Target: MMLACQLSLYPLGTAAYTPVIKEAVAALEQSGVEVEVNAMSTIIRGEEEAIWRAARQLFRVAADRGEAVLIMTVSNRCGCKVATG

Starting binder: SSPEIRAILDEIARLQSEAIAAAGKDDERVFDATQQIANAIYRLGKLAPFDGETIRRIEQLREHMARHRIDAGLYRYLKRVLAAGQ

The target is a putative YkoF-like thiamin/hydroxymethyl pyrimidine-binding protein from Moorellaceae, or possibly one domain of it. The site includes a strand carrying S8 to P11, the loop from L12 to T14, and a helix bearing Y17 and I21. Nearby lie A39 and M40 in another loop, along with E67, V69 and I71. The binder, an 86-residue miniprotein, meets this surface mainly with its second and fourth helices.

All structures and outcomes here are computed, with each effect judged by comparing predicted interfaces, and none is measured. Each design is compared with the parent sequence, meaning the best one so far. Mutations are always in the binder.

## Design 1: N39Q/R76Q

In the binder's second helix, N39 hydrogen-bonds to the backbone of target P11 and G13 and rests against L12. R76, in the fourth helix, grazes target I71 and T73. What happens when both become glutamine?

Result: Predicted affinity increases, and this becomes the parent sequence. Q39 bonds to the backbone of target P11 and T14, Q76 settles against target I71, and the backbone of binder L74 gains a bond to target Y10. The longer amide may suit the loop better, though either mutation could be responsible.

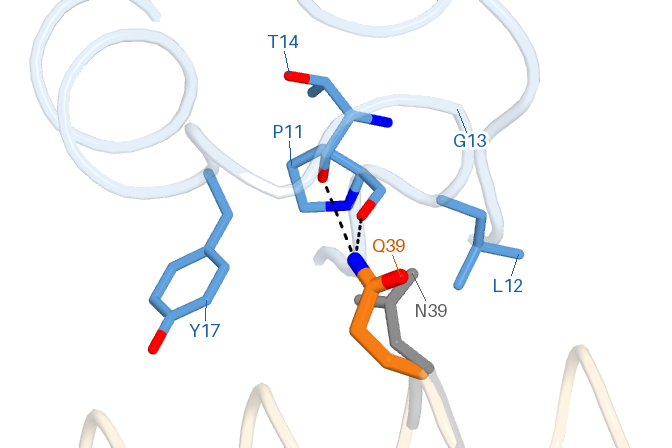
N39Q beside target P11 to T14 and Y17, with the old side chain gray, the new one orange and target residues blue. Each close-up shows one of several predicted models, with close polar atoms joined by dashes; only those that persist from model to model count as bonds in the text.

## Design 2: D71Q

Binder D71, in a loop, hydrogen-bonds to target S8 and Y10 and lies against M40. Can a longer, neutral side chain take its place?

Result: The modelled interface deteriorates. Q71 loses those bonds and only brushes target M40. The binder's L74 backbone bond and Q76 packing also go, suggesting that glutamine unsettles the neighbouring helix.

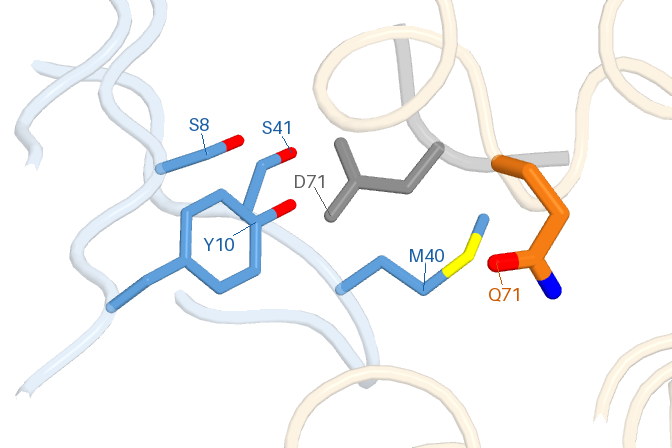
D71Q with target S8, Y10 and M40.

## Design 3: F31L/R69I

Binder F31, in the second helix, lies against target Y17 and I21, while the binder's loop residue R69 skims target M40. How do aliphatic replacements fare?

Result: The pair is predicted to be very harmful, and no reliable binding pose emerges. Leucine may be a poor substitute for the broad ring, but R69I could also contribute.

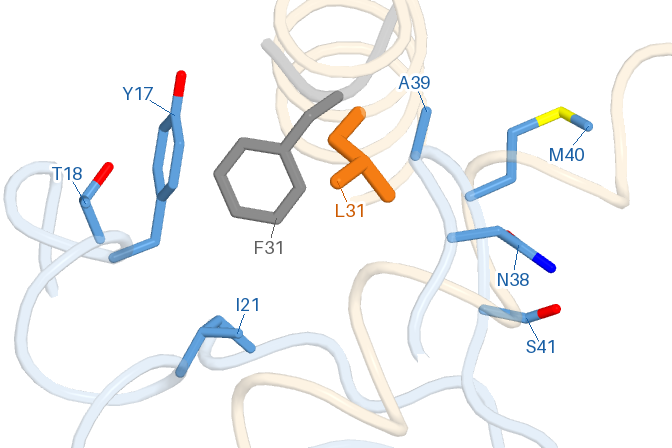
F31L laid onto the parent's pose, near target Y17, I21 and A39.

## Design 4: R80M

R80, in the binder's fourth helix, makes no lasting contact with the target. Does methionine here make a difference?

Result: The modelled interface improves, and R80M is carried forward. M80 touches target I71 lightly, while binder Q39 picks up packing on target L12 and a bond to the G13 backbone. An uncharged side chain may sit more comfortably beside isoleucine, although so faint a contact is only a partial explanation.

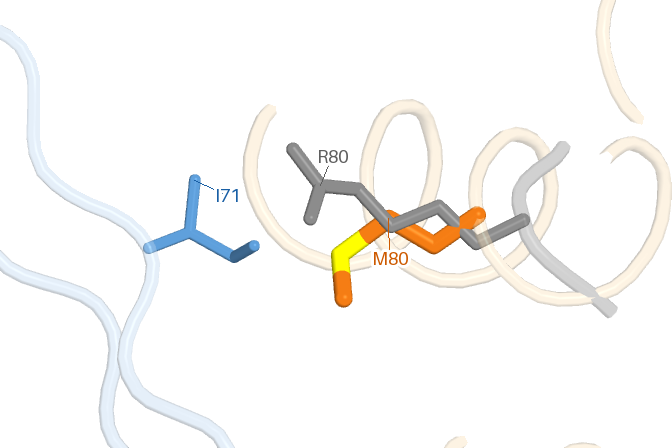
R80M with target I71.

## Design 5: V30A/Q35N

In the binder's second helix, V30 contacts target A39 and M40. Q35 bonds to the target's L9 backbone and leans on Y17 and I21. What if both are shortened?

Result: Predicted affinity decreases. A30 has no steady contact, and N35 rests against target Y10 and Y17 without bonding to L9. Binder F31 gains contact with target T18, but the L74 backbone bond disappears. Lost reach at either position is a plausible cause.

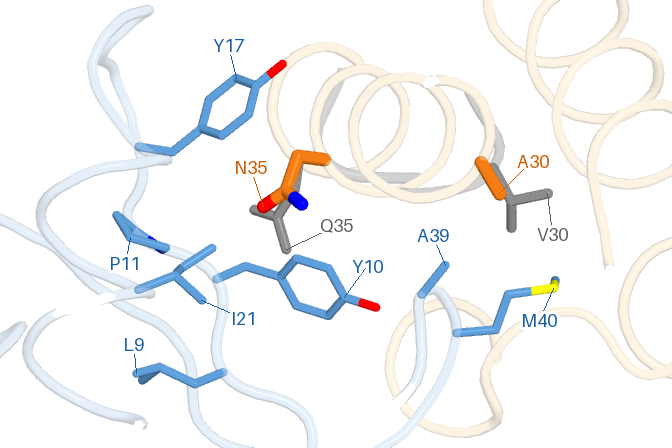
V30A/Q35N among target L9, Y10, Y17, I21, A39 and M40.

## Design 6: Q39N/Q76R

Binder Q39 now bonds to the backbone of target P11, G13 and T14 and contacts L12, while Q76 lies on target I71. What does restoring the original residues do with M80 present?

Result: The reversal is predicted to be harmful. R76 keeps the I71 contact and bonds to target T73, but N39 misses T14, and binder L74 loses its bond to target Y10. This supports the glutamine pair without separating their contributions.

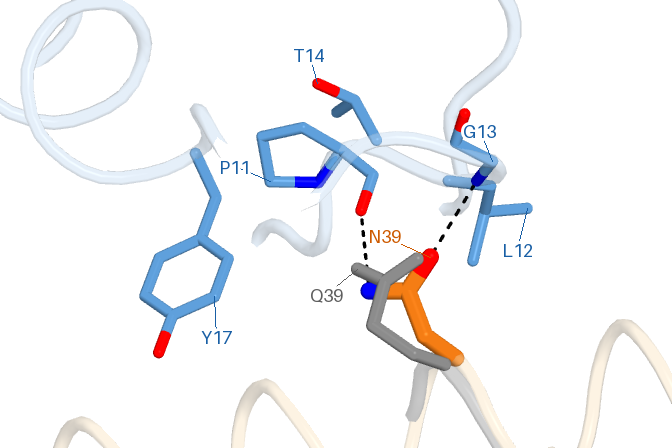
Q39N beside target P11 to T14 and Y17.

## Design 7: A48G/D71F

Binder A48 sits in a loop with no steady target contact. Binder D71 currently bonds to target Y10 and touches M40. What follows from glycine at the first and phenylalanine at the second?

Result: The combination is predicted to be helpful and becomes the parent sequence. Neither new residue holds a steady contact, and binder V30 loses touch with target M40, so the contacts do not explain the gain. Simply removing the charge is an unconvincing reason, since D71Q does that too.

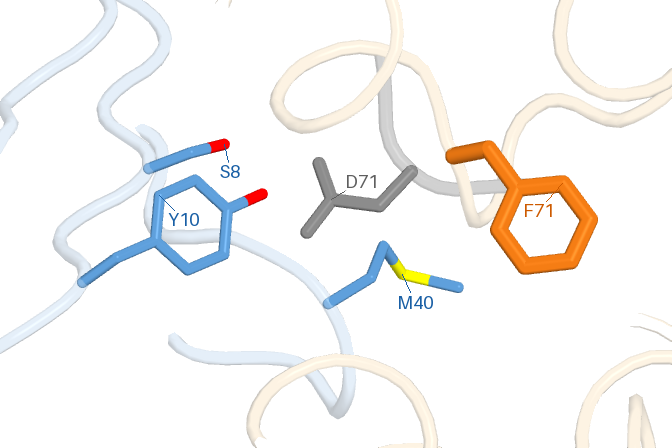
D71F with target S8, Y10 and M40.

## Design 8: F31L/D32Y

Binder F31 covers target Y17 and I21, and its neighbour D32 hydrogen-bonds to Y17. Can the aromatic ring move one position along?

Result: Predicted affinity decreases sharply. L31 makes no lasting contact and Y32 merely grazes Y17. Binder V30 also leaves target A39, and Q39 loses its bond to target G13. Both designs containing F31L fare badly, which points toward a need for the ring, though the lost D32 bond may matter too.

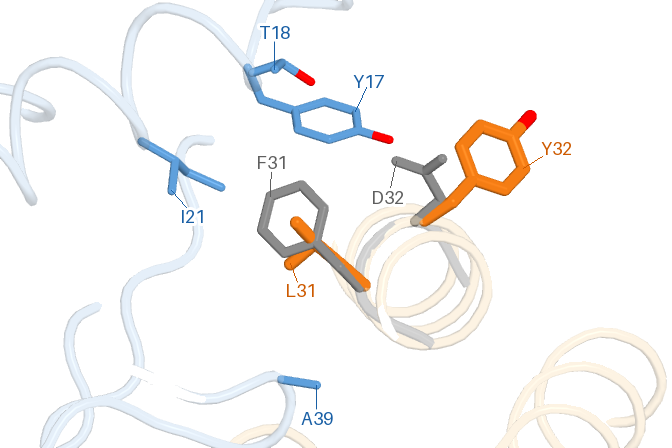
F31L/D32Y with target Y17, T18, I21 and A39.

## Design 9: Q35E

Binder Q35 bonds to the backbone of target L9 beside Y17 and I21. Does an acid of nearly the same shape serve as well?

Result: The modelled interface deteriorates severely, leaving no dependable pose. Glutamine can donate a hydrogen bond to a backbone carbonyl, whereas charged glutamate cannot. Burying that charge beside hydrophobic residues probably adds to the cost.

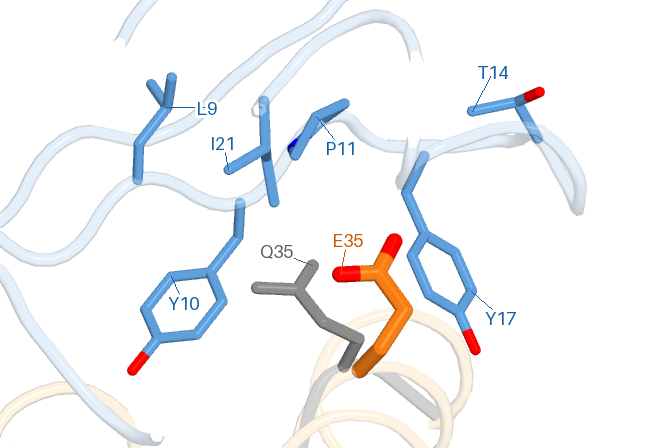
Q35E laid onto the parent's pose, near target L9, Y10, Y17 and I21.

## Design 10: Q39E/L74D

Binder Q39 bonds along the target's P11 to T14 backbone. L74, in the fourth helix, meets target Y10 through both side-chain packing and a backbone bond. How are acids received at these positions?

Result: They are predicted to be very harmful. E39 keeps target L12 and G13 but loses its bonds to P11 and T14. D74 retains the backbone bond without the packing. Losing an amide donor and losing a hydrophobic contact could each be costly.

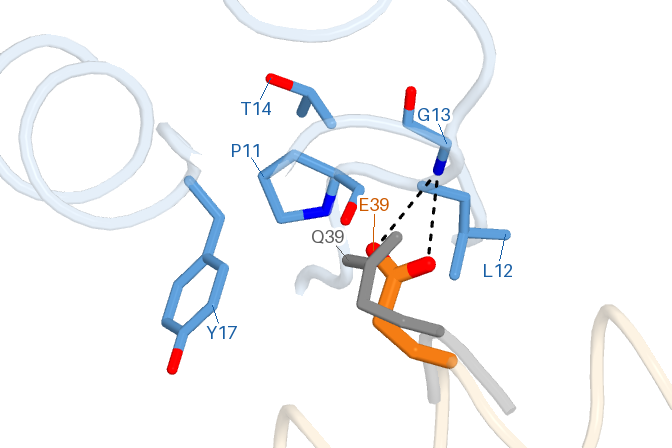
Q39E beside target P11 to T14 and Y17.

## Design 11: L74F

Binder L74 nestles against the ring of target Y10. What about an aromatic partner for that tyrosine?

Result: Predicted affinity falls steeply. F74 still contacts Y10, but the backbone bond is gone and binder Q76 comes off target I71. The bulkier ring probably shifts the fourth helix.

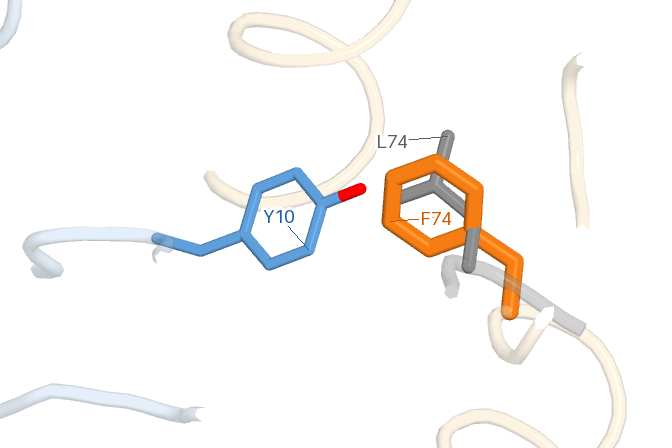
L74F with target Y10.

## Design 12: L74Y

Tyrosine offers a hydroxyl as well as a ring. How does it compare with binder L74 as a partner for target Y10?

Result: This mutation is predicted to be very harmful, with no trustworthy pose. Together with L74F, it suggests that the space is too tight for an aromatic side chain.

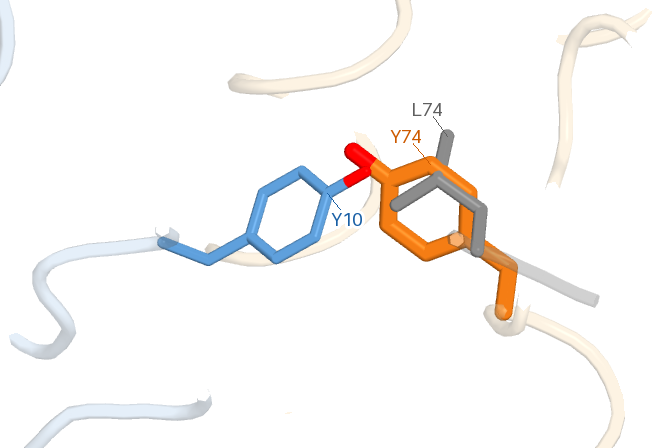
L74Y with target Y10.

## Design 13: I70R/L74K

The binder's loop residue I70 rests on target M40, near where L74 meets target Y10. What do long, positive side chains do here?

Result: The modelled interface deteriorates greatly. R70 keeps the M40 contact, and binder F71 joins it. K74 packs against and bonds to target Y10 and also bonds to the M40 backbone, but its own backbone bond is lost. The new contacts may not repay the cost of burying charge.

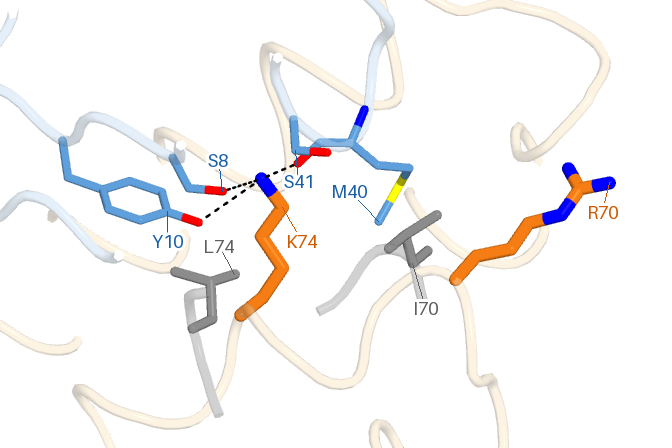
I70R/L74K among target S8, Y10, M40 and S41.

## Design 14: Y42H/I70A

Y42, in the binder's second helix, contacts target L12, G13 and E67 and hydrogen-bonds to E67. Binder I70 touches target M40. What if both shrink?

Result: The pair is predicted to be harmless, but with no clear gain the parent sequence stays. H42 keeps L12 and the E67 bond, and A70 still reaches M40, although binder Q39 loses its L12 and G13 contacts. A smaller polar ring appears able to do much of tyrosine's job.

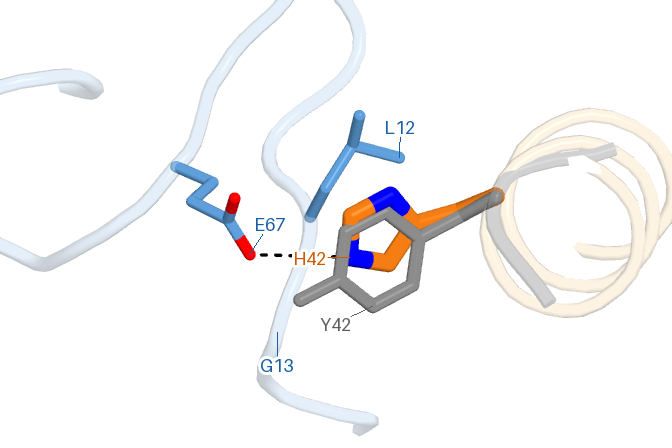
Y42H with target L12, G13 and E67.

## Design 15: D27Y/Q36I

In the binder's second helix, D27 lies against target A39, and Q36 just brushes target Y17. What is the effect of more hydrophobic residues here?

Result: Predicted affinity decreases. Y27 contacts target N38 as well as A39, while I36 remains marginal. Nothing in these contacts accounts for the decline.

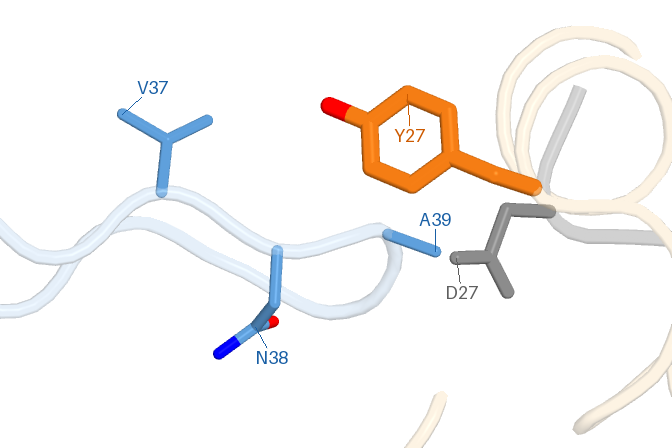
D27Y with target V37, N38 and A39.

## Design 16: F31Q/Q39R

Binder F31 packs against the target's helix at Y17 and I21, and Q39 bonds to the P11 to T14 stretch. How do glutamine and arginine compare?

Result: The modelled interface deteriorates. Q31 only skims target I21 and A39. R39 bonds to the backbone of target P11, L12 and T14 and lies on Y17, which also gains a bond from the binder's D32 backbone. Losing the ring is a likely cause, perhaps partly offset by these additions.

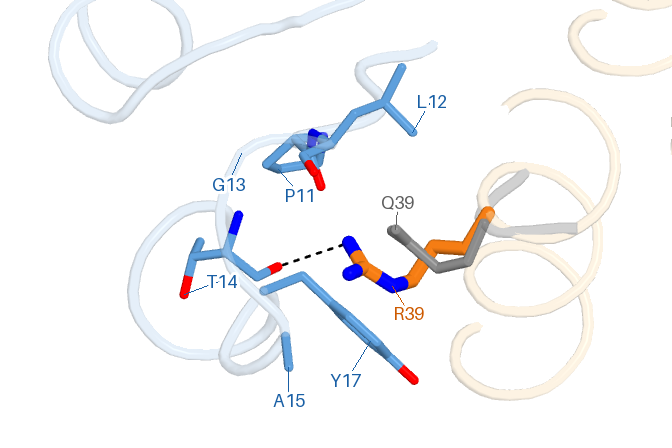
Q39R beside target P11 to A15 and Y17.

## Design 17: T34R/L74V

T34, in the binder's second helix, now only grazes target Y10, the partner of binder L74. What happens when the first grows and the second shrinks?

Result: A large decrease in affinity is predicted. R34 bonds to target Y10 and the A39 and M40 backbone, and V74 keeps both kinds of Y10 contact, yet binder Q35 slips off target I21. Arginine may crowd the interface, or valine may fit less well, and this pairing cannot tell which.

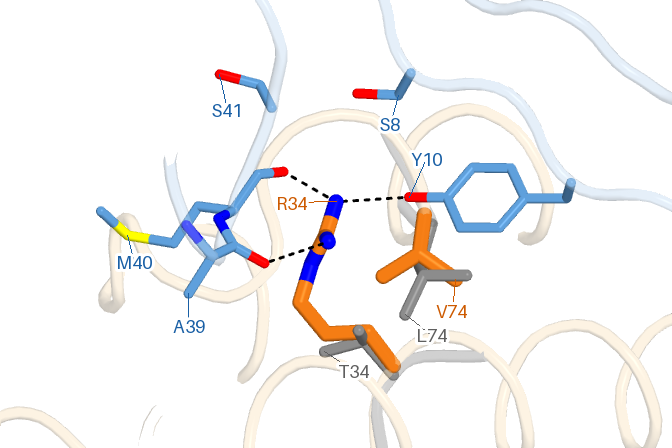
T34R/L74V among target S8, Y10, A39 and M40.

## The overall best

Design 7 is the best, carrying N39Q/A48G/D71F/R76Q/R80M relative to the start. Its interface is modelled with confidence, and its predicted affinity is far higher than the starting binder's.

Final binder: SSPEIRAILDEIARLQSEAIAAAGKDDERVFDATQQIAQAIYRLGKLGPFDGETIRRIEQLREHMARHRIFAGLYQYLKMVLAAGQ

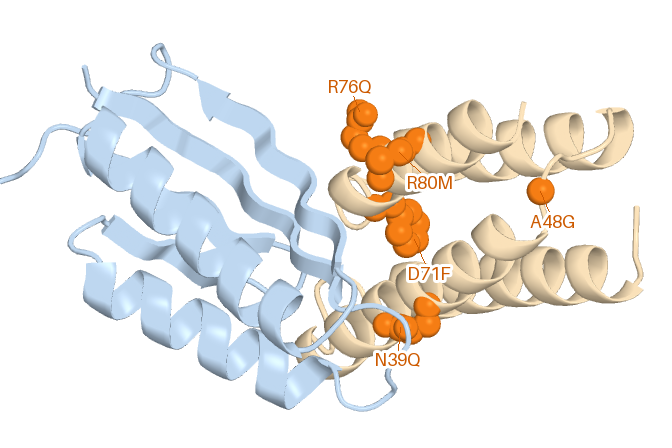
The final complex, with the target pale blue, the binder pale orange and side chains that differ from the start as orange spheres.

## What this target wants

The predictions favor neutral amides facing the target's exposed backbone: binder Q35 at L9, and Q39 along P11 to T14. They favor leucine at binder position 74 against target Y10, with its backbone free to hydrogen-bond there. Phenylalanine at binder position 31 appears to suit target Y17 and I21, although it is never changed alone.

Around this core, the preferred binder has uncharged Q76 and M80 near target I71, and it retains D32 bonding to target Y17 and Y77 against target L12 and V69. Position 42 seems to accept either tyrosine or histidine beside target E67, and position 70 can be small. G48 and F71 are favored as a pair, for reasons the contacts leave open.

The clearest things to avoid are glutamate at binder position 35 and aromatic rings at 74. Designs with charge at 39 or 74, or without the ring at 31, also have lower predicted affinity, though each includes another mutation. Extra hydrogen bonds from long, positive side chains do not make up for disturbing the core in these predictions.